# A nanobody against an actinomycete Tox-REase-9 protein

The target is a Tox-REase-9 domain-containing protein from Actinomycetes, possibly just one domain of it.

Target sequence: MSYKNALGAGCDFEVTLPSGLRPDAVDWKNRVVRELKSDAKSSQATGRRQLKQYVAELEEMTGQSWTGHLDTYKRFG

The binder is a nanobody of 115 residues.

Starting design: QVQLQESGGGLVQPGGSLRLSCAASGSISSAILMGWYRQPPGKQREWVATIIRDELIYYADSVKGRFAISRDNAKNTVYLQMNDLKPEDTAVYYCNALFRSGNSWGQGTQVTVSS

Modelled complex:
């Protein structure tokens, strides 16, 4: 089951923000932005940095608090 | 490849009103978000107002109660009604439209509030 199917209809996927940043999913009603990475440490670290940038821009664009959520998939098994 | 063009700017006295329009070259019905930003002289561009689809509207604190954003999908246009204008509202005003595939910026319209 794909990541998009698991999140369902409440999100917009692969949205390009005005800055050019491209989060994997944005839930506008719940103000959650998501990034999908493998469970490798370096990938998770990259994802957390990206989420901080997404949150900052979304908060600027809406004047509201946002949550960044890192989703992971297992590389093995 | 939706193109945006702002209009309605001009010179106005403090306390006056202006209505900005942002006309799109194509349909805005699928736009996730339409927003207004402004760049005051010598300053960085700052956010003013956002409308998410037809449901959620947000304003910067500095303009709440004075500005109103709206969108007319049939006319492919977004508006910013600006009332009780102040000298600090002087700026180039830009609209932005966010689609799933990317976003577009207008070229801006000058608003000058001066006695």
């Amino acid at each position: 089951m794909s990541y998009k199917n698991a999140l369902g209809a409440g999100c917009d996927f692969e949205v390009t923000l005005p800055s050019g940043l491209r989060p994997d999913a944005v839930d506008w009603k719940n103000r959650v932005v998501r990034e999908l990475k493998s469970d490798a440490k370096s990938s998770q670290a990259t994802g957390r940095r990206q989420l901080k940038q997404y949150v900052a821009e979304l908060e600027e664009m809406t004047g509201q608090s946002w949550t960044g959520h890192l989703d992971t998939y297992k590389r093995f098994g | 490849q939706v193109q945006l063009q702002e209009s309605g700017g001009g010179l106005v006295q403090p306390g006056g009103s202006l209505r900005l329009s942002c006309a799109a070259s194509g349909s805005i019905s699928s736009a996730i978000l339409m927003g207004w930003y402004r760049q005051p002289p010598g300053k960085q561009r700052e956010w003013v107002a956002t409308i998410i689809r037809d449901e959620l509207i947000y304003y910067a604190d500095s303009v709440k109660g004075r500005f109103a954003i709206s969108r007319d999908n049939a006319k492919n246009t977004v508006y910013l009604q600006m009332n009780d204008l102040k000298p600090e509202d002087t700026a180039v005003y830009y609209c932005n439209a966010l689609f799933r595939s990317g976003n577009s910026w207008g070229q801006g319209t000058q608003v000058t509030v001066s006695s």

All structures and effects on binding described here are inferred by computation, and none has been observed experimentally. Residues are numbered sequentially along each chain, without an antibody numbering scheme.

The starting design sits on several target loops and the end of a helix. The nanobody's Ile32 and Leu33 in CDR1, Ile52 in CDR2 and Leu98 in CDR3 gather around the target's Trp28, while its Arg53 and Arg100 form salt bridges with the target's Asp12. At the helix end, the nanobody's Trp47 and Thr50 hydrogen-bond to the backbone of target Met61, and its Tyr58 rests against target Thr62 and Gln64.

## CDR3 and the loop from target Asp12 to Pro18

The first mutant carries N103F, in CDR3, and predicted binding is stronger. The binder's Asn103 hydrogen-bonds to the backbone of target Leu17 and lies against Pro18. Phenylalanine gives up that bond but keeps the proline contact. A proline ring is a good partner for a nonpolar side chain, which probably more than repays the lost bond. N103F is carried forward.

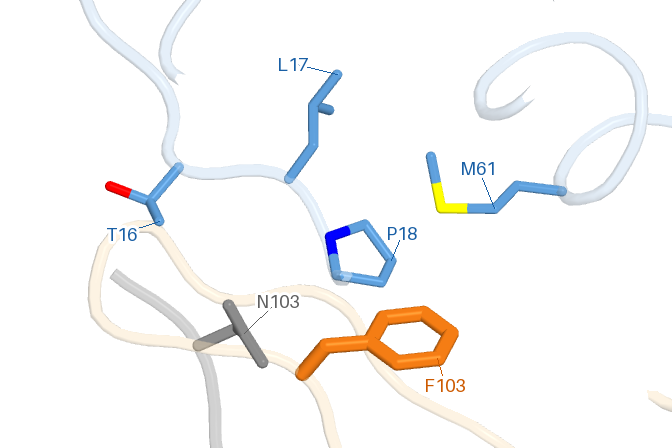
N103F near target Thr16, Leu17, Pro18 and Met61, with the old side chain in gray, the new one in orange and target residues in blue. These views use one predicted model apiece and draw its polar contacts as dashes; a bond that most other predictions lack is treated as absent in the text.

R100P, also in CDR3, leaves predicted binding about level with the best design so far. The binder's Arg100 forms a salt bridge with target Asp12 and a hydrogen bond to the Phe13 backbone, whereas proline has no lasting contact. Binder Ile32 also loses target Val15, and Leu98 loses Trp28. The contacts do not explain why so much can go without cost. Arg100 stays.

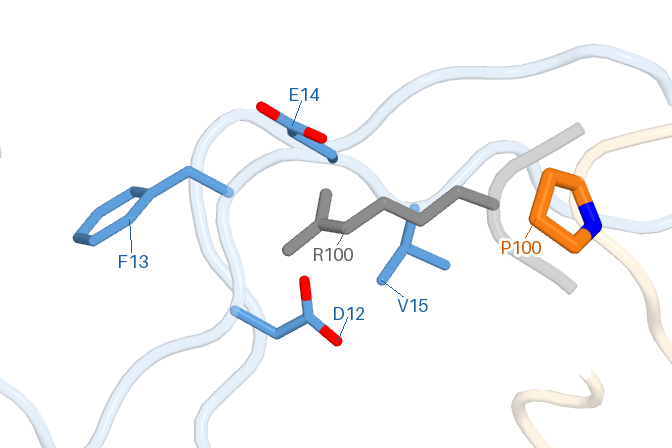
R100P with target Asp12, Phe13, Glu14 and Val15.

The CDR3 swap L98V is expected to hurt. The binder's Leu98 reaches target Val15, Trp28 and Met61, but the shorter valine meets only Pro18. Binder Arg100 loses its bond to Phe13, while Trp47 gains target Glu60 and Phe103 gains Thr16. These additions apparently cannot replace a side chain long enough to span the nonpolar patch, and leucine is kept.

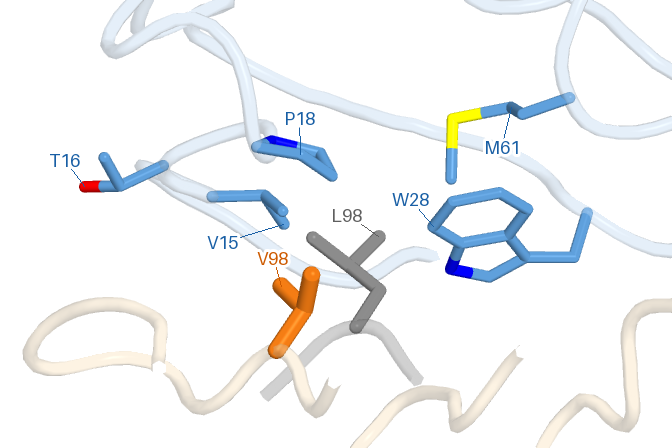
L98V with target Val15, Thr16, Pro18, Trp28 and Met61.

## CDR1 and CDR3 around target Met61

L33N, in CDR1, brings a large predicted loss. The binder's Leu33 nestles against target Trp28 and Met61. With asparagine the model cannot place the nanobody reliably, so there are no new contacts to read. A polar amide is plausibly a poor fit between two greasy side chains, and the swap is dropped.

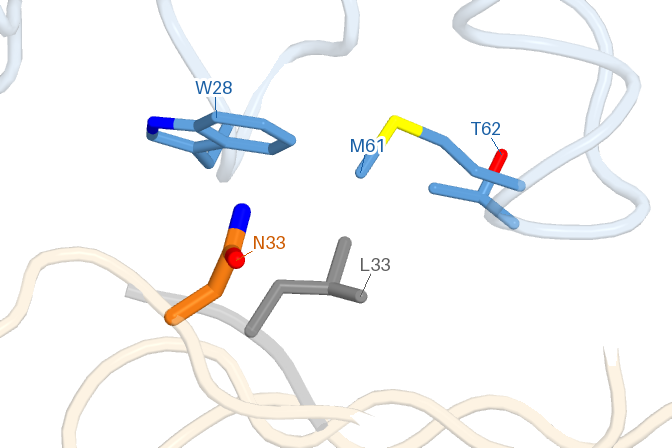
L33N with target Trp28, Met61 and Thr62.

With F103Y in CDR3, predicted binding is essentially unchanged. Tyrosine keeps the contact that the binder's Phe103 makes with target Pro18 and also reaches Met61. The added hydroxyl seems to be accommodated without offering an advantage, so the best design so far retains phenylalanine.

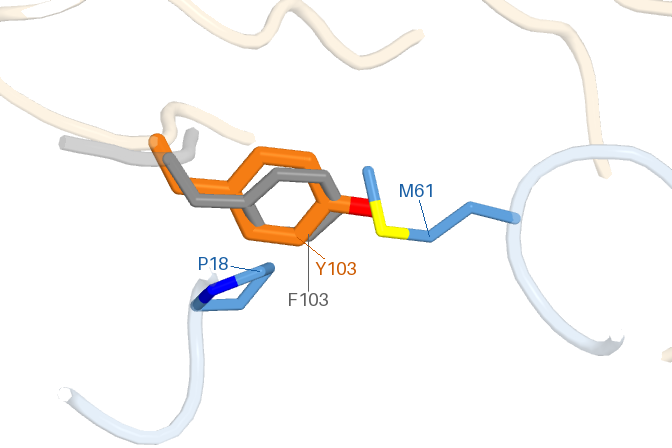
F103Y with target Pro18 and Met61.

## The binder residues around target Trp28

I52V, in CDR2, makes the nanobody less likely to bind, by the model. Both isoleucine and valine touch target Trp28, so the contact partner does not change. Valine is one carbon smaller and may cover the indole ring less fully. Ile52 remains.

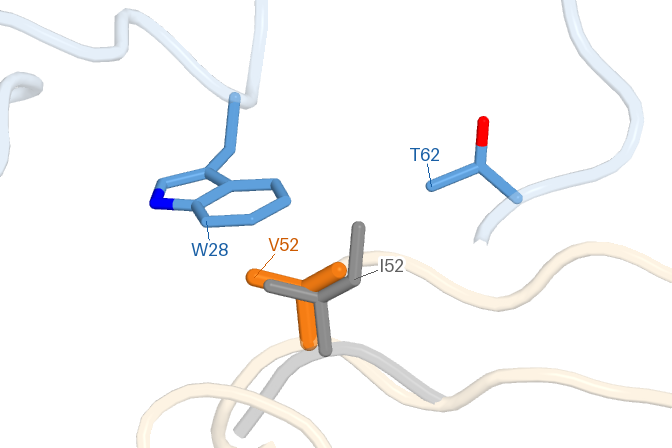
I52V with target Trp28 and Thr62.

For L33F in CDR1, predicted binding is much weaker. Phenylalanine keeps leucine's contacts with target Trp28 and Met61 and adds Thr62, while binder Leu56 picks up target Lys29. More contacts do not guarantee a better fit: the rigid ring may be too bulky to sit comfortably here. The mutant is set aside.

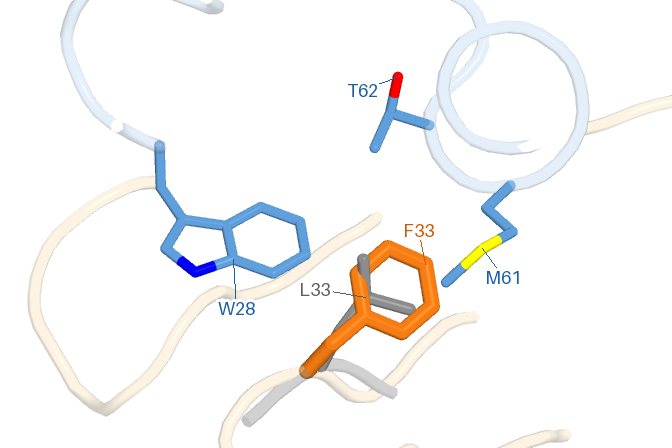
L33F with target Trp28, Met61 and Thr62.

## CDR3 along target Val15 to Pro18

The CDR3 swap F103W gives a predicted loss. Tryptophan touches target Leu17 as well as the Pro18 that phenylalanine already covers, but binder Leu33 loses its contact with target Met61. The larger double ring may disturb the neighboring packing, and it is not adopted.

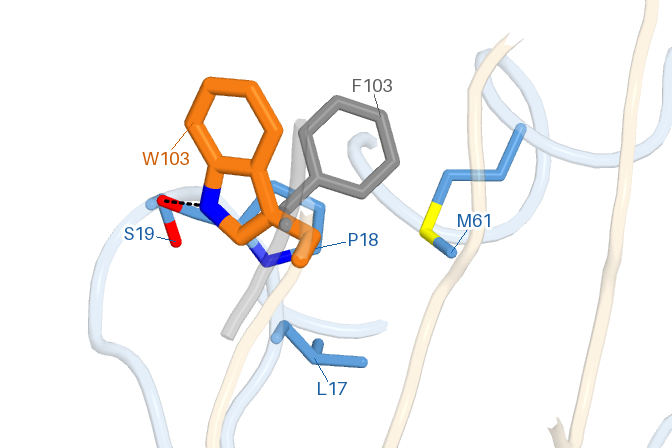
F103W with target Leu17, Pro18, Ser19 and Met61.

L98R, in the same loop, is expected to hurt badly. Of leucine's target partners, arginine keeps Val15, loses Trp28 and Met61, and adds Thr16. The nanobody shifts on the target: its Ile32 leaves Val15 and Trp28, and its Arg100 loses the bond to Phe13, although Trp47 gains Glu60 and Phe103 gains Thr16. A charge probably cannot settle into this nonpolar patch. Leu98 stays.

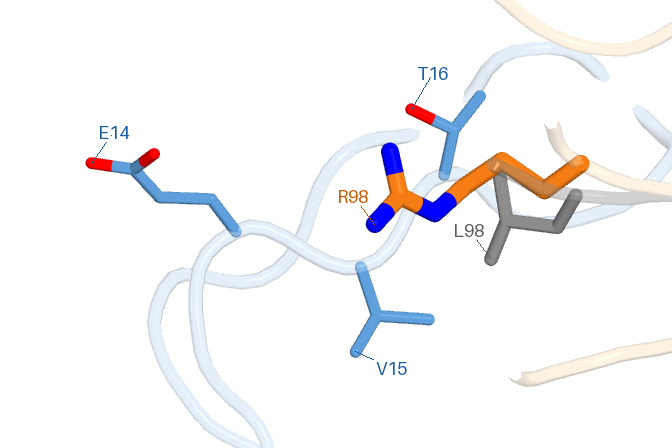
L98R with target Glu14, Val15 and Thr16, the old binder overlaid on the new pose.

## CDR2 near target Trp28 and Gln64

The mutant with I52Y in CDR2 is far less likely to bind, by the model. Isoleucine lies against target Trp28, whereas tyrosine yields no trustworthy arrangement of the complex. The space may be too tight for an aromatic ring, though no contacts are available to confirm that. The swap is discarded.

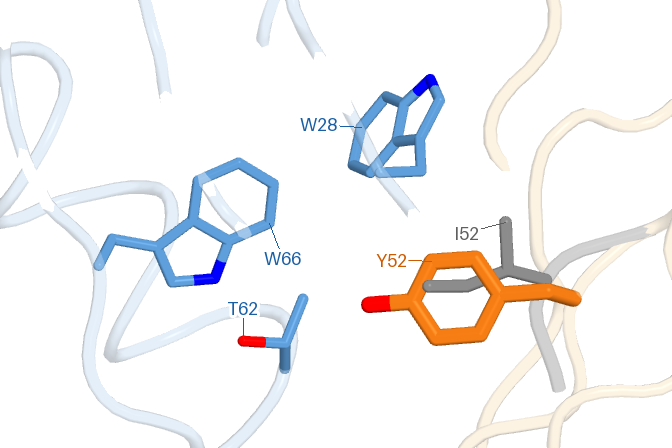
I52Y with target Trp28, Thr62 and Trp66.

Y58S, further along CDR2, produces a large predicted loss. In the best design so far, the binder's Tyr58 hydrogen-bonds to target Arg31 and leans on Gln64. Serine still touches Gln64 but bonds to the Thr62 backbone instead. A hydroxyl alone seems insufficient, perhaps because the ring supplies both packing surface and the reach to Arg31. Tyrosine is retained.

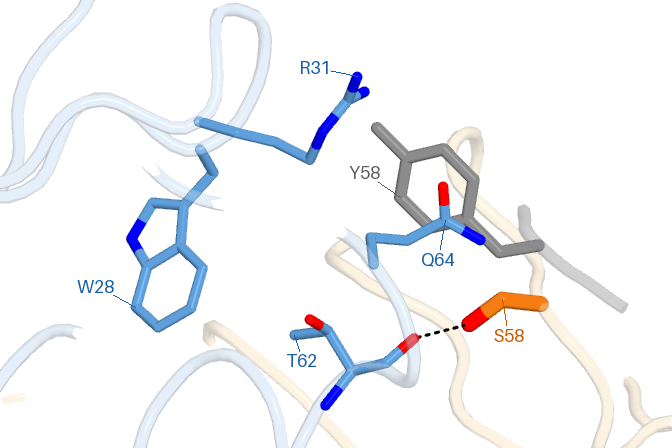
Y58S with target Trp28, Arg31, Thr62 and Gln64.

Predicted binding is much weaker with I52L in CDR2. Leucine still touches target Trp28, but binder Leu56 no longer does. Leucine is the same size as isoleucine and differs in where it branches. Since valine, which branches next to the backbone like isoleucine, costs less, shape appears to matter here as well as size. Ile52 stays.

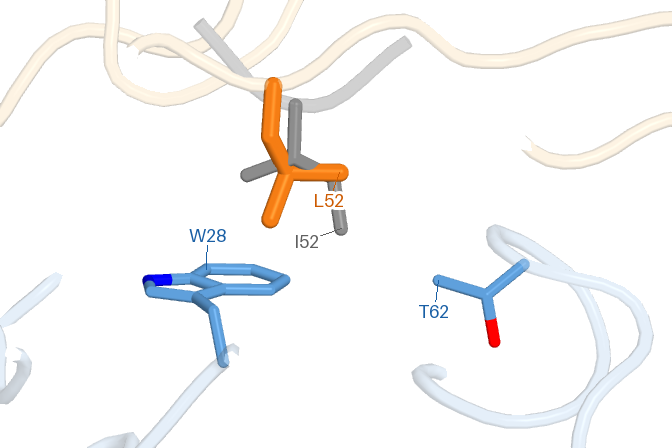
I52L with target Trp28 and Thr62.

## CDR1 against target Trp28 and Met61

L33V makes little difference to predicted binding. Valine preserves both of the binder leucine's contacts, with target Trp28 and Met61. This position seems to accept a somewhat smaller side chain as long as it is nonpolar. With nothing gained, Leu33 is kept.

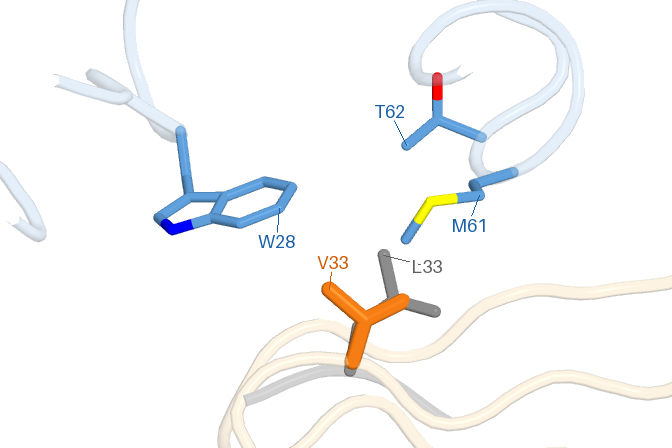
L33V with target Trp28, Met61 and Thr62.

L33Q is expected to hurt severely. Glutamine touches target Met61 but loses leucine's contact with Trp28. Together with the asparagine mutant, this suggests that an amide of either length is unwelcome, probably because it gives up water without finding a hydrogen-bond partner. The swap is not kept.

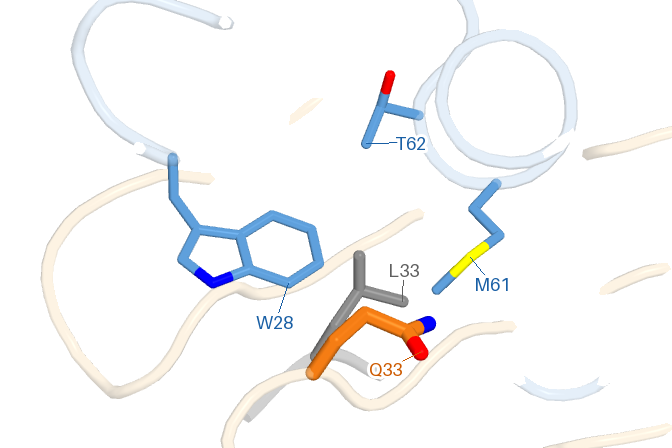
L33Q with target Trp28, Met61 and Thr62.

## Around the edges of the interface

F103I, in CDR3, gives a predicted gain. Isoleucine rests on target Pro18 just as phenylalanine does, and binder Arg100 gains a backbone-to-backbone hydrogen bond with target Thr16. The more compact side chain may let CDR3 settle closer to the target loop while keeping the proline covered. This mutant becomes the best design so far.

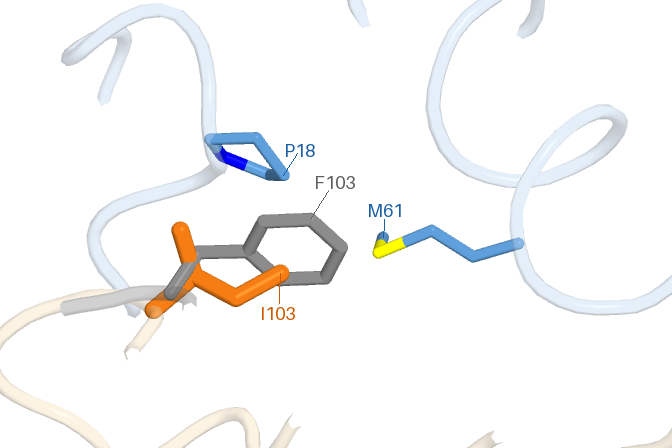
F103I with target Pro18 and Met61.

D54E, in CDR2, is about neutral for predicted binding. Neither aspartate nor glutamate keeps a stable contact with the target. Lengthening an acidic side chain that has no partner would be expected to change little, and Asp54 stays.

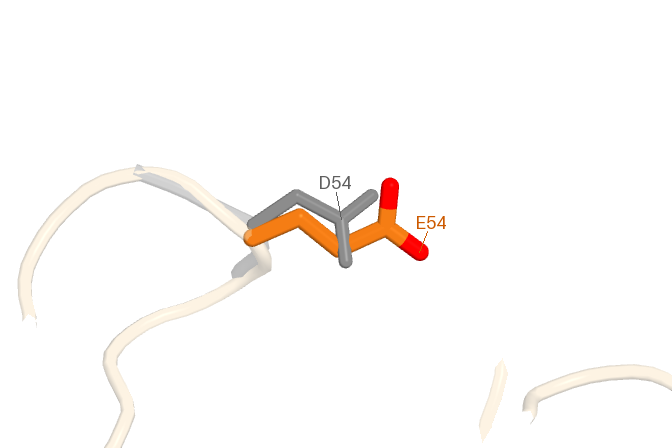
D54E, with no target residue near enough to be drawn.

With G102S in CDR3, the nanobody is much less likely to bind, by the model. Its Gly102 only grazes target Thr16, and serine makes no persistent contact. Binder Leu98 meanwhile trades target Val15 for Pro18. Glycine may permit a backbone turn or close approach that serine hinders, displacing the loop. Gly102 is retained.

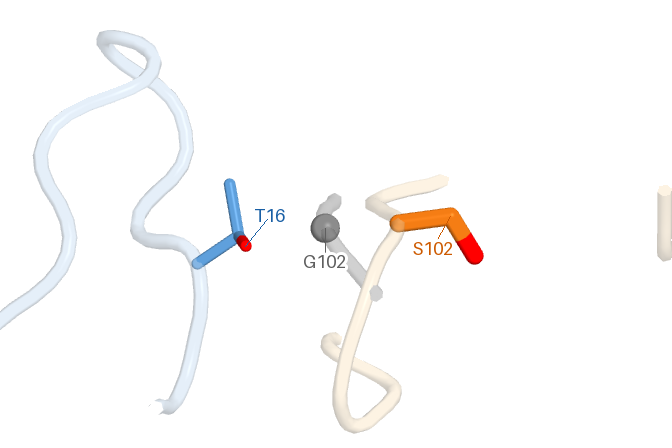
G102S with target Thr16.

## CDR1 and its CDR3 neighbors

L33F, now made alongside Ile103, gives weaker predicted binding. In this background the binder's Leu33 touches only target Trp28, while phenylalanine also reaches Leu17, Pro18 and Met61. Binder Trp47 gains target Glu60, and Leu98 and Ile103 gain Thr16. However, Ile32 and Leu98 both lose target Val15, and Tyr58 loses its bond to Arg31. The ring seems to make room at its neighbors' expense, so leucine stays.

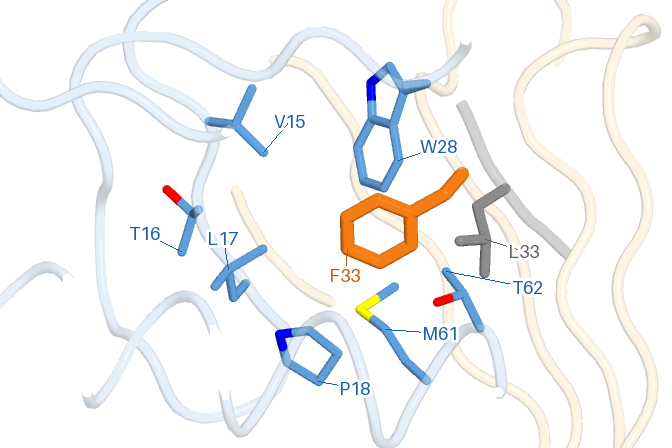
L33F with target Val15, Thr16, Leu17, Pro18, Trp28, Met61 and Thr62.

## What this target wants from a binder

The best design overall differs from the start only by N103I, reached by way of phenylalanine. Its predicted binding is much stronger than the starting design's, and the model is confident of its interface.

Final design: QVQLQESGGGLVQPGGSLRLSCAASGSISSAILMGWYRQPPGKQREWVATIIRDELIYYADSVKGRFAISRDNAKNTVYLQMNDLKPEDTAVYYCNALFRSGISWGQGTQVTVSS

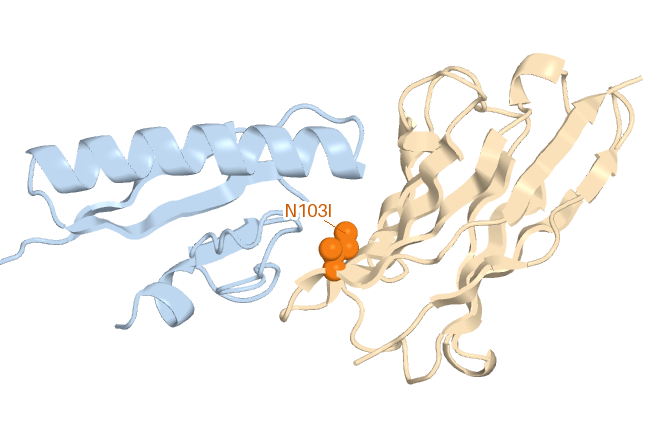
The whole final complex, with the target in pale blue, the binder in pale orange and the side chain that differs from the start as orange spheres.

The predictions favor closely fitted aliphatic side chains around the target's Val15, Trp28 and Met61. On the binder, that means leucine or valine at 33, isoleucine at 52 and leucine at 98. Against target Pro18, they favor a compact nonpolar residue at binder position 103: isoleucine leads, phenylalanine and tyrosine follow, and tryptophan appears too large. They also favor keeping the binder's Tyr58, which reaches target Arg31 and Gln64, and its Gly102, despite how little that glycine touches.

The binder's Ile32 and Leu56 add packing on target Trp28, its Trp47 and Thr50 bond to the Met61 backbone, and its Arg53 pairs with Asp12, but none of these is tested by a swap. Binder Arg100 can give way to proline, and Asp54 to glutamate, with little predicted effect.

The changes to avoid, by the model, are amides at binder position 33, aromatic rings at 33 or 52, valine or leucine at 52, valine or arginine at 98, and serine at 58 or 102. Across these mutants, the predictions favor a side chain that fits among its neighbors over one that simply touches more of the target.